Interviewer: The target is a carrier domain-containing protein from Actinomycetes, and the surface the binder covers is built mostly from helices: greasy patches of leucine, valine and phenylalanine, edged by lysines, an arginine and an aspartate. The binder is an 82-residue minibinder. These are the sequences at the outset.
Target: MTTTTPLVEQLRALPRPERRSRVEELARTEFRTALLMSEDEDVPLDQNYFDLGLTSLRVTEIKQRLEAQLGCAIDTAVLFAVPTLGRLVEYLQNEILPKLTGEATAAQPKAASTVPAGRKALVTDLLNDLYKD
Starting binder: SRERLRSAMADVLLDEMRRIVRERPLNLEEIDRAARRVARRFVRRFRKELDVSPRKRARLSEKLANILFFFFLEEERELAAN

In silico complex, binder last:
Amino acid sequence: MTTTTPLVEQLRALPRPERRSRVEELARTEFRTALLMSEDEDVPLDQNYFDLGLTSLRVTEIKQRLEAQLGCAIDTAVLFAVPTLGRLVEYLQNEILPKLTGEATAAQPKAASTVPAGRKALVTDLLNDLYKD
Amino acid sequence: SRERLRSAMADVLLDEMRRIVRERPLNLEEIDRAARRVARRFVRRFRKELDVSPRKRARLSEKLANILFFFFLEEERELAAN
């Protein structure tokens, strides 16, 4: 379930634009650490992080650490179906952050993140991509 | 049709994953190994149907292993909930 953590208390005390920036930096920090990057290095938002060198096991560990810091579950599909930092940040900002701060989630972009119910489509998409340059 | 072939290949992959996960509970490291094994066997089994270079087959195996890891993880959670 959802648990109030020190980070969540900090987020609630911030103005809304700063909440979004704080959540983005949280995710960036986890990925920089996992990729052995320095604080000055920028993690590509739109590149598949498995192509950057992360393993599925390491990504699962990042998910667990983010869940501990945020005090709530993160949808695993977000991390694996479109495996980019940009997608994760968008999810955290639009789906998770409103739950933590008491805002209603108005948008329905979660329908796009629930597409993973089509496991077969994910596999066939990978097969189709094989023949693209 | 090529679309039907790829659909049938995906069914084979997913059926194999389901057989493995239903045999016994797996921890995260076992899931990682199983996902990689299933992916490697898939690209070997369908080498002729895929009809691409060894380099592209290896890359496909890596991508399949990553998505299979996710599917295994989902299945393990569902089985543990029962």
């Amino acid at each position: 379930m959802t648990t109030t953590t020190p980070l969540v208390e900090q987020l609630r005390a911030l103005p809304r634009p700063e909440r979004r920036s704080r959540v983005e930096e949280l995710a960036r920090t986890e990925f920089r650490t996992a990729l052995l990057m320095s604080e000055d290095e920028d993690v590509p938002l739109d590149q598949n992080y498995f192509d950057l060198g992360l393993t599925s096991l390491r990504v699962t560990e990042i998910k667990q650490r983010l869940e501990a810091q945020l005090g709530c579950a993160i949808d695993t599909a977000v991390l694996f179906a479109v495996p980019t930092l940009g997608r994760l940040v968008e999810y955290l900002q639009n789906e998770i952050l409103p739950k933590l701060t008491g805002e209603a989630t108005a948008a329905q972009p979660k329908a796009a993140s629930t597409v993973p119910a089509g496991r077969k489509a994910l596999v066939t998409d990978l097969l189709n991509d094989l023949y693209k340059d | 049709s090529r679309e039907r072939l790829r659909s049938a290949m995906a069914d084979v992959l997913l059926d194999e994953m389901r057989r493995i996960v239903r045999e016994r509970p797996l921890n995260l490291e076992e899931i990682d190994r199983a996902a990689r094994r299933v992916a490697r066997r898939f690209v070997r089994r369908f080498r002729k149907e895929l009809d691409v270079s060894p380099r592209k087959r290896a890359r496909l195996s890596e991508k399949l292993a990553n998505i299979l890891f996710f599917f295994f993880l989902e299945e393990e959670r569902e089985l543990a909930a029962n």
How does the binder sit there?

Designer: With helices 1 and 3, mainly, and some help from helix 2. Helix 3 does much of the work: binder Phe69 and Phe70 lie against the target's Phe80, while binder Phe71 lies near the target's Leu122 and Val123. Binder Glu74 and Glu75 pair with the target's Arg119. On helix 1, binder Arg6 reaches the target's Leu127, Asn128 and Tyr131. All of this, structures and outcomes alike, is computational prediction; no assay stands behind it.

Interviewer: The first mutant is N66H + E75D. In the model, does it tighten or loosen the complex?

Designer: It is predicted to tighten it, so both changes carry forward. Both sit on helix 3. His66 keeps what Asn66 had, contact with the target's Phe50 and a hydrogen bond to Ser56. Asp75 keeps the salt bridge to the target's Arg119 but loses the broader contact Glu75 made. Binder Phe71 also gains a backbone hydrogen bond to Arg119. Histidine's larger ring may suit the spot beside Phe50, but the pair doesn't say which change helps.

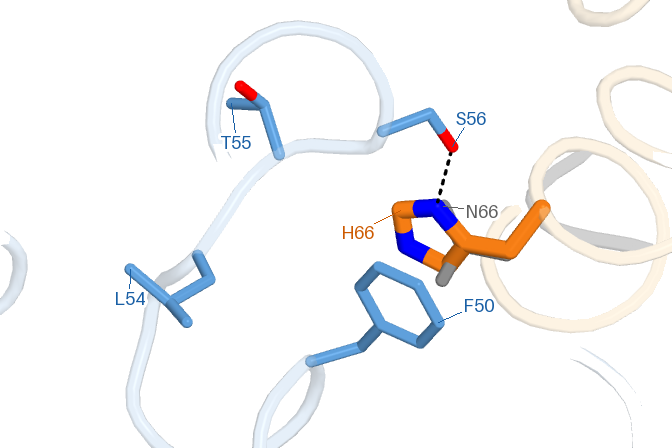
Close-up of N66H, old side chain gray and new one orange, with the target's Phe50, Leu54, Thr55 and Ser56 in blue. Only one of the repeated predictions is pictured each time, with dashes for its possible hydrogen bonds; the text counts only contacts that most of the models share.

Interviewer: On that new reference, K56L + F69I. Keep it or drop it?

Designer: Drop it; predicted binding suffers badly. Both positions are on helix 3. Lys56 hydrogen-bonds to the backbone of the target's Leu130, and Leu56 keeps only the greasy contact there. Phe69 touches the target's Ser56, Leu57 and Phe80, whereas Ile69 keeps only Ser56. The likely reason is lost aromatic surface at 69, though the lost hydrogen bond could contribute.

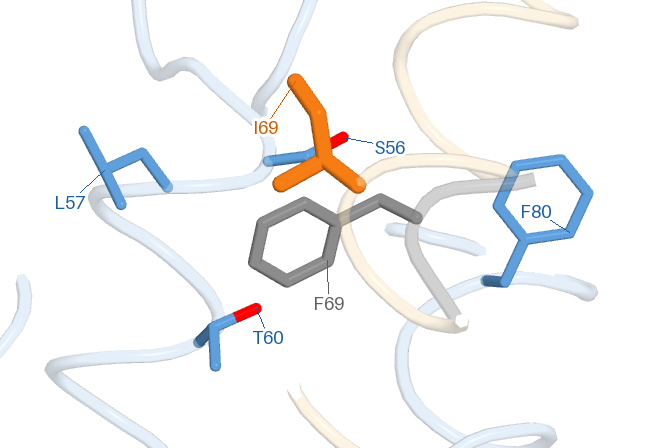
Close-up of F69I, with the target's Ser56, Leu57, Thr60 and Phe80.

Interviewer: Next, L28F + L73F + R77V. Is the interaction likely to be reinforced?

Designer: No, the prediction is that it is strongly undermined. Leu28, on helix 2, only grazes the target's Leu57, Thr60 and Gln64, and Phe28 finds no lasting contact. On helix 3, Phe73 settles against the target's Thr60. Arg77 sits near the target's Lys63, an unfavorable pairing of like charges, and Val77 removes it. Even so, the mutant falls far behind. Perhaps the bulkier rings disturb their neighbors: binder Phe69 loses the target's Phe80, and binder Phe70 loses Ala77.

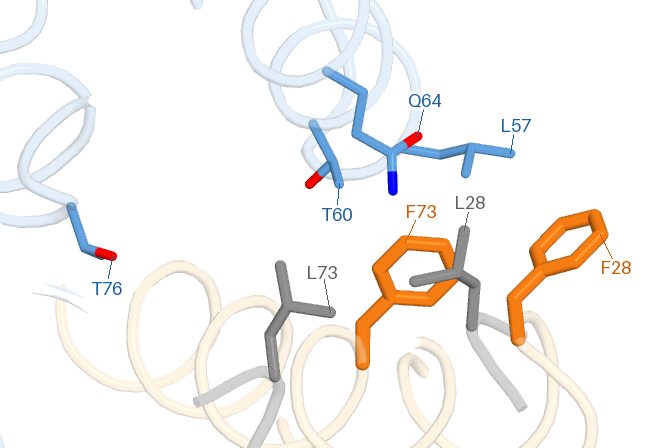
Close-up of L28F and L73F, with the target's Leu57, Thr60, Gln64 and Thr76.

Interviewer: Now imagine a binder that differs from the reference only by F69Q + F70V + F71T. How would its affinity compare?

Designer: Much lower, by prediction. This replaces three neighboring phenylalanines on helix 3. In the reference they cover the target's Ser56, Leu57, Thr76, Ala77, Phe80, Arg119 and Leu122. In the mutant, none of the three replacements settles into a dependable position. The probable cause is the loss of so much aromatic, water-avoiding surface at once; the share of each position can't be separated.

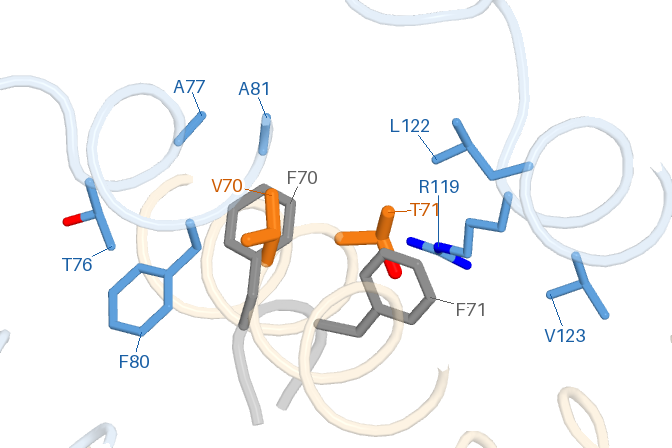
Close-up of F70V and F71T, with the target's Thr76, Ala77, Phe80, Ala81, Arg119, Leu122 and Val123.

Interviewer: V21A + R36K comes next. Tighter or looser?

Designer: Tighter, according to the model, and both changes join the reference. Position 21 is on helix 1 and position 36 on helix 2, and neither touches the target before or after. The contacts therefore don't explain the gain. Any benefit would have to be indirect, perhaps through the binder's own fold, but that is a guess.

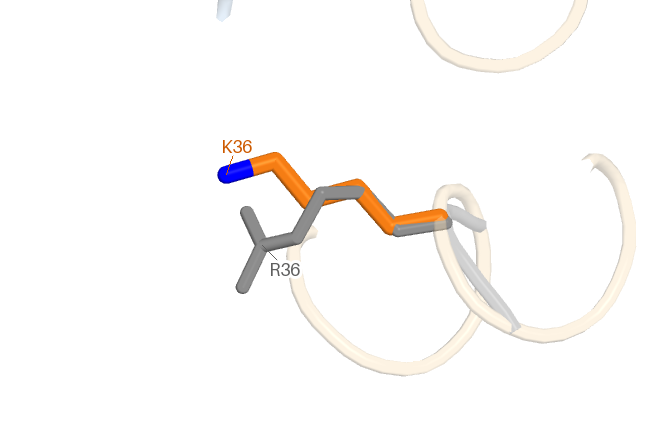
Close-up of R36K, where no target residue is close enough to be drawn.

Interviewer: Would you keep or drop L50V + H66F?

Designer: Drop it; the predicted loss is large. Leu50, at the helix 2 end of the interface, gives a backbone hydrogen bond to the target's Tyr131. His66 sits against the target's Phe50 and hydrogen-bonds to Ser56. Neither Val50 nor Phe66 holds a reliable placement. One plausible reason is that phenylalanine's side chain cannot form the hydrogen bond to Ser56, but L50V may share the blame.

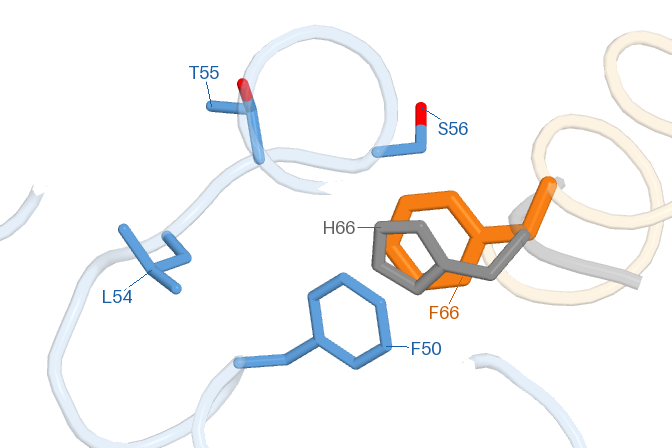
Close-up of H66F, with the target's Phe50, Leu54, Thr55 and Ser56.

Interviewer: And R6Y + L14W + L60M: does that reinforce the interaction?

Designer: It likely undermines it, and heavily. On helix 1, Arg6 contacts the target's Leu127 and Tyr131 and hydrogen-bonds to Asn128. Tyr6 still touches Leu127 and Asn128, but without the hydrogen bond or Tyr131. Trp14 keeps Leu14's neighbors, the target's Arg119 and Lys120. On helix 3, Met60 loses Leu126 while keeping Leu127 and Leu130. The lost polar contact at 6 is a reasonable suspect, as is tryptophan's bulk at 14.

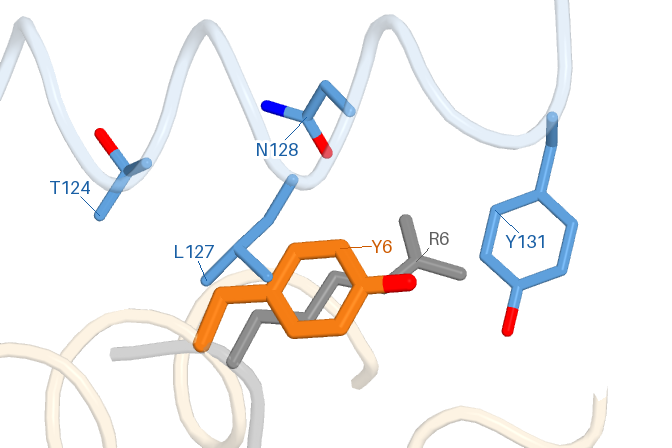
Close-up of R6Y, with the target's Thr124, Leu127, Asn128 and Tyr131.

Interviewer: Suppose the only difference from the reference is L14V + L28A. How does affinity compare?

Designer: It is predicted to be lower. Val14 still meets the target's Arg119 but loses Lys120. On helix 2, Leu28 rests on the target's Thr60, while Ala28 only grazes Leu57. Both side chains shrink, so the simplest inference is that less surface gets buried. The model doesn't show which position matters more.

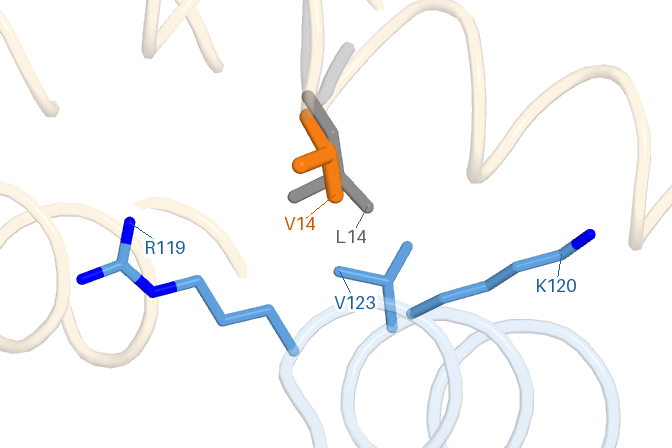
Close-up of L14V, with the target's Arg119, Lys120 and Val123.

Interviewer: R6K + F70L + E74R. Does the complex tighten or loosen?

Designer: It loosens a great deal in the model. Lys6 keeps the hydrogen bond to the target's Asn128 and the contact with Leu127, but loses Tyr131. Leu70 touches the same target residues as Phe70: Thr76, Ala77 and Phe80. The starkest change is at 74, on helix 3, where a glutamate paired with the target's Arg119 becomes an arginine facing it. Like charges repel, so that is the likeliest source of trouble, though not a proven one.

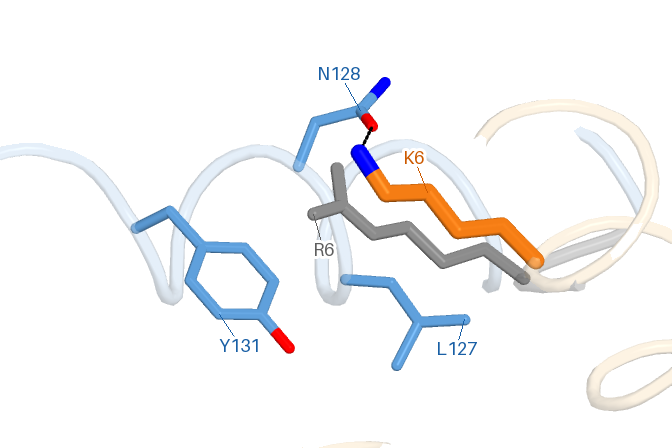
Close-up of R6K, with the target's Leu127, Asn128 and Tyr131.

Interviewer: F70Y + R77E + L79R: keep or drop?

Designer: Keep it; binding is predicted to improve, and all three changes enter the reference. Tyr70 holds Phe70's contacts and adds the target's Ala81. Glu77 turns a clash of like charges with the target's Lys63 into a salt bridge, and hydrogen-bonds to Thr76. Arg79, also on helix 3, touches nothing on the target, as Leu79 did before it. The charge reversal at 77 offers the clearest rationale, but the three changes come together.

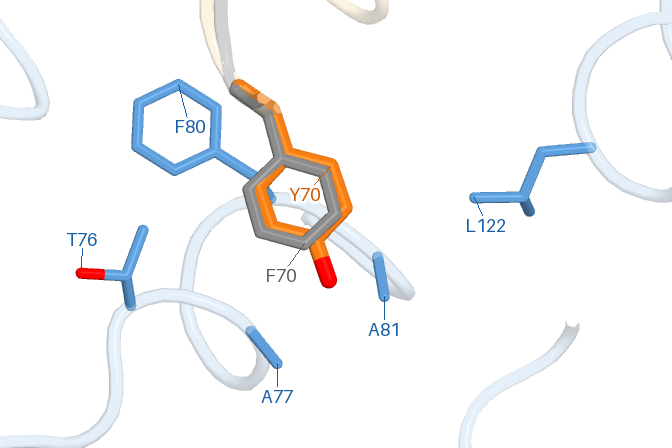
Close-up of F70Y, with the target's Thr76, Ala77, Phe80, Ala81 and Leu122.

Interviewer: K56E + D75E, which puts the original glutamate back at 75. Is the interaction likely reinforced?

Designer: No, it is likely left as is, so the reference stands. Glu56 loses the hydrogen bond to the backbone of the target's Leu130 and only grazes that residue. Glu75 keeps the salt bridge to the target's Arg119, as expected when one acid replaces another. Elsewhere, binder Glu77 loses its salt bridge to Lys63, while binder Tyr70 gains Leu122. These shifts may offset one another.

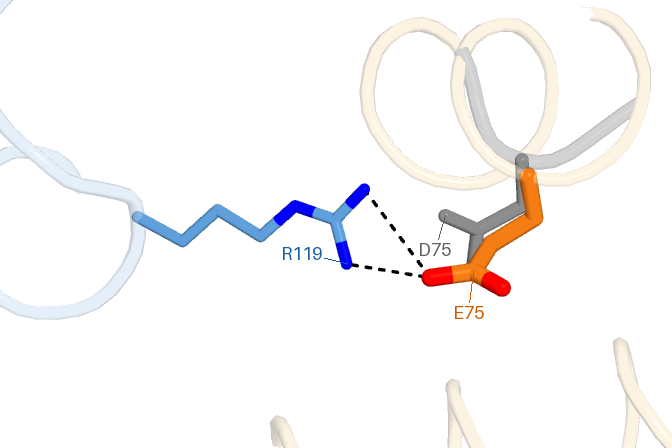
Close-up of D75E, with the target's Arg119.

Interviewer: What of a version differing only by E29I + L64Q?

Designer: Its predicted affinity is comparable, and the reference doesn't change. On helix 2, Glu29 has no target contact, while Ile29 reaches the target's Leu57. On helix 3, Leu64 rests on the target's Leu126, and Gln64 merely skims Leu126 and Leu127. A small greasy gain and a small greasy loss may roughly cancel.

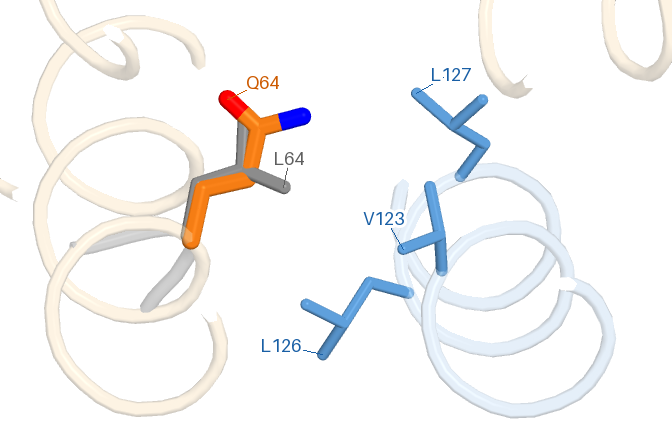
Close-up of L64Q, with the target's Val123, Leu126 and Leu127.

Interviewer: I67L + Y70F, returning 70 to phenylalanine. Tighter or looser?

Designer: Neither; the modelled binding is essentially unchanged, and the reference remains. Leu67, on helix 3, keeps the target's Leu122 and Leu126 and adds Phe80 and Val123. Phe70 keeps Thr76 and Phe80 but trades Ala77 and Ala81 for other neighbors, including Phe50 and Ser56. Both swaps preserve the greasy or aromatic character, which probably explains the tolerance.

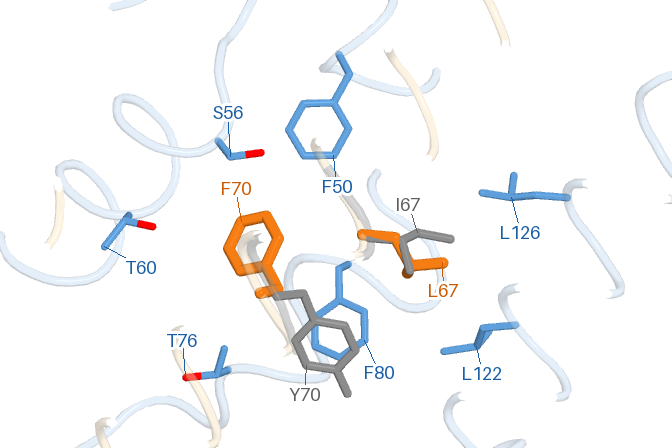
Close-up of I67L and Y70F, with the target's Phe50, Ser56, Thr60, Thr76, Phe80, Leu122 and Leu126.

Interviewer: R59K + H66N + I67L. Keep or drop?

Designer: Drop it; binding is predicted to suffer. On helix 3, Arg59 forms a salt bridge with the target's Asp51, and Lys59 finds no lasting contact. Asn66 retains His66's contacts with Phe50 and Ser56. Leu67 keeps Leu122 but exchanges Leu126 for Val123. Since I67L is tolerated alongside Y70F, suspicion falls on the lost salt bridge and on H66N, without separating them.

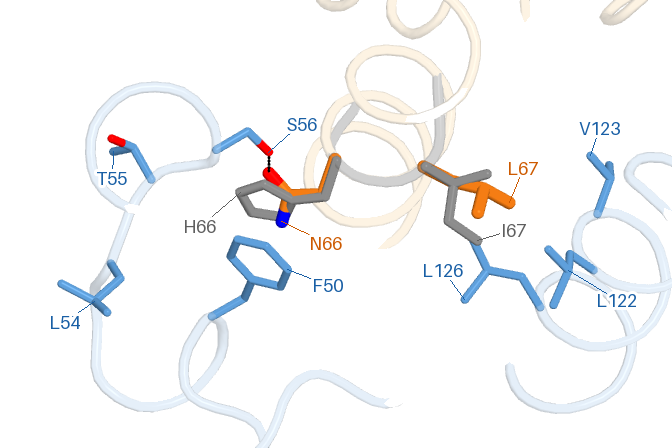
Close-up of H66N and I67L, with the target's Phe50, Leu54, Thr55, Ser56, Leu122, Val123 and Leu126.

Interviewer: H66N + Y70F: is the interaction reinforced?

Designer: No, it is likely undermined. Asn66 again keeps the contact with the target's Phe50 and the hydrogen bond to Ser56. Phe70 loses only Ala81 from Tyr70's set. Y70F is tolerated alongside I67L, so H66N looks the likelier culprit, perhaps because asparagine is smaller and lacks a ring. The listed contacts alone don't explain the loss.

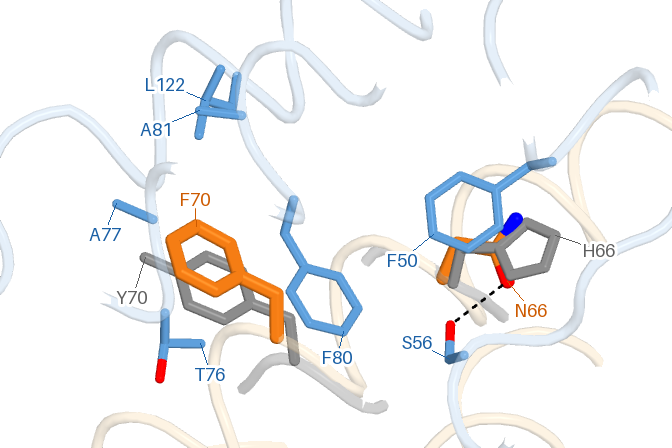
Close-up of H66N and Y70F, with the target's Phe50, Ser56, Thr76, Ala77, Phe80, Ala81 and Leu122.

Interviewer: And a binder differing only by R59K + F71V?

Designer: Lower predicted affinity than the reference. This time Lys59 does keep the salt bridge to the target's Asp51. Val71 still touches Arg119, but loses the backbone hydrogen bond to it and the contact with Leu122. The smaller, non-aromatic side chain at 71 is the more visible deficit, though R59K can't be cleared.

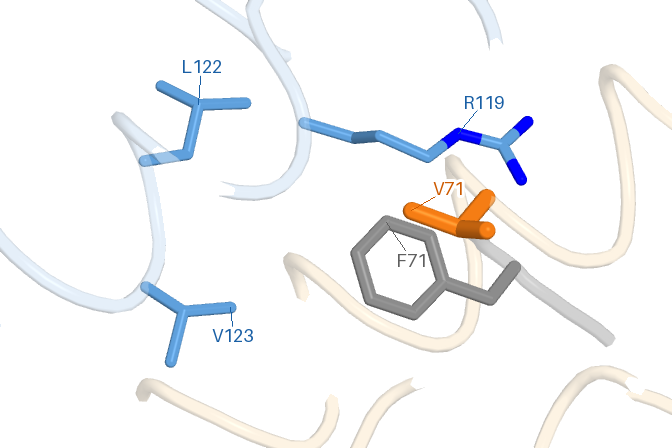
Close-up of F71V, with the target's Arg119, Leu122 and Val123.

Interviewer: Which design stands as the overall best?

Designer: The one carrying N66H, E75D, V21A, R36K, F70Y, R77E and L79R, predicted to bind far better than the starting design.
Final binder: SRERLRSAMADVLLDEMRRIARERPLNLEEIDRAAKRVARRFVRRFRKELDVSPRKRARLSEKLAHILFYFFLEDEEERAAN

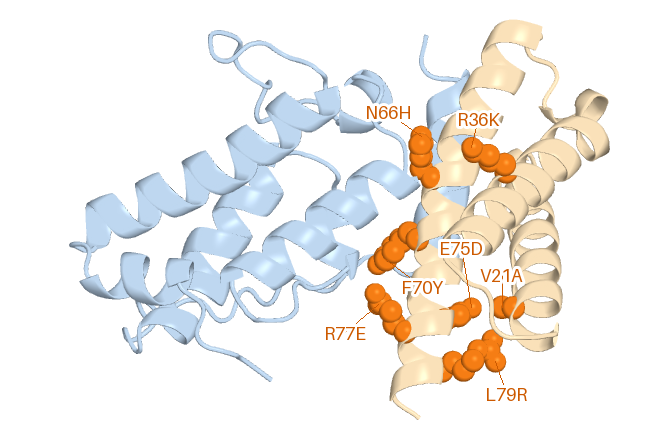
The whole final complex, target pale blue and binder pale orange, with the side chains that differ from the start as orange spheres.

Interviewer: So what does this target want from a binder?

Designer: The predictions favor a greasy, largely aromatic stretch on helix 3. Position 69 appears to want phenylalanine, 70 accepts phenylalanine or tyrosine, and 71 seems to need phenylalanine rather than something smaller. Position 67 tolerates isoleucine or leucine. Position 66 favors histidine, which combines a ring with polarity; asparagine and phenylalanine both appear in losing mutants.

Charge should complement the target: acids at 74 and 75 facing Arg119, with aspartate or glutamate both workable at 75, and glutamate at 77 facing Lys63. Arginine is the safer choice at 59, opposite Asp51, and at 6, near Asn128 and Tyr131. Leucine looks best kept at 14 and 28, since larger and smaller replacements all occur in losing mutants. Positions 56 and 64 seem more forgiving, at least toward glutamate and glutamine.

What to avoid is stripping aromatics from 69 to 71, or placing positive charge against Arg119 or Lys63. Most of these changes are tested in company, so the lessons for single positions remain inferences.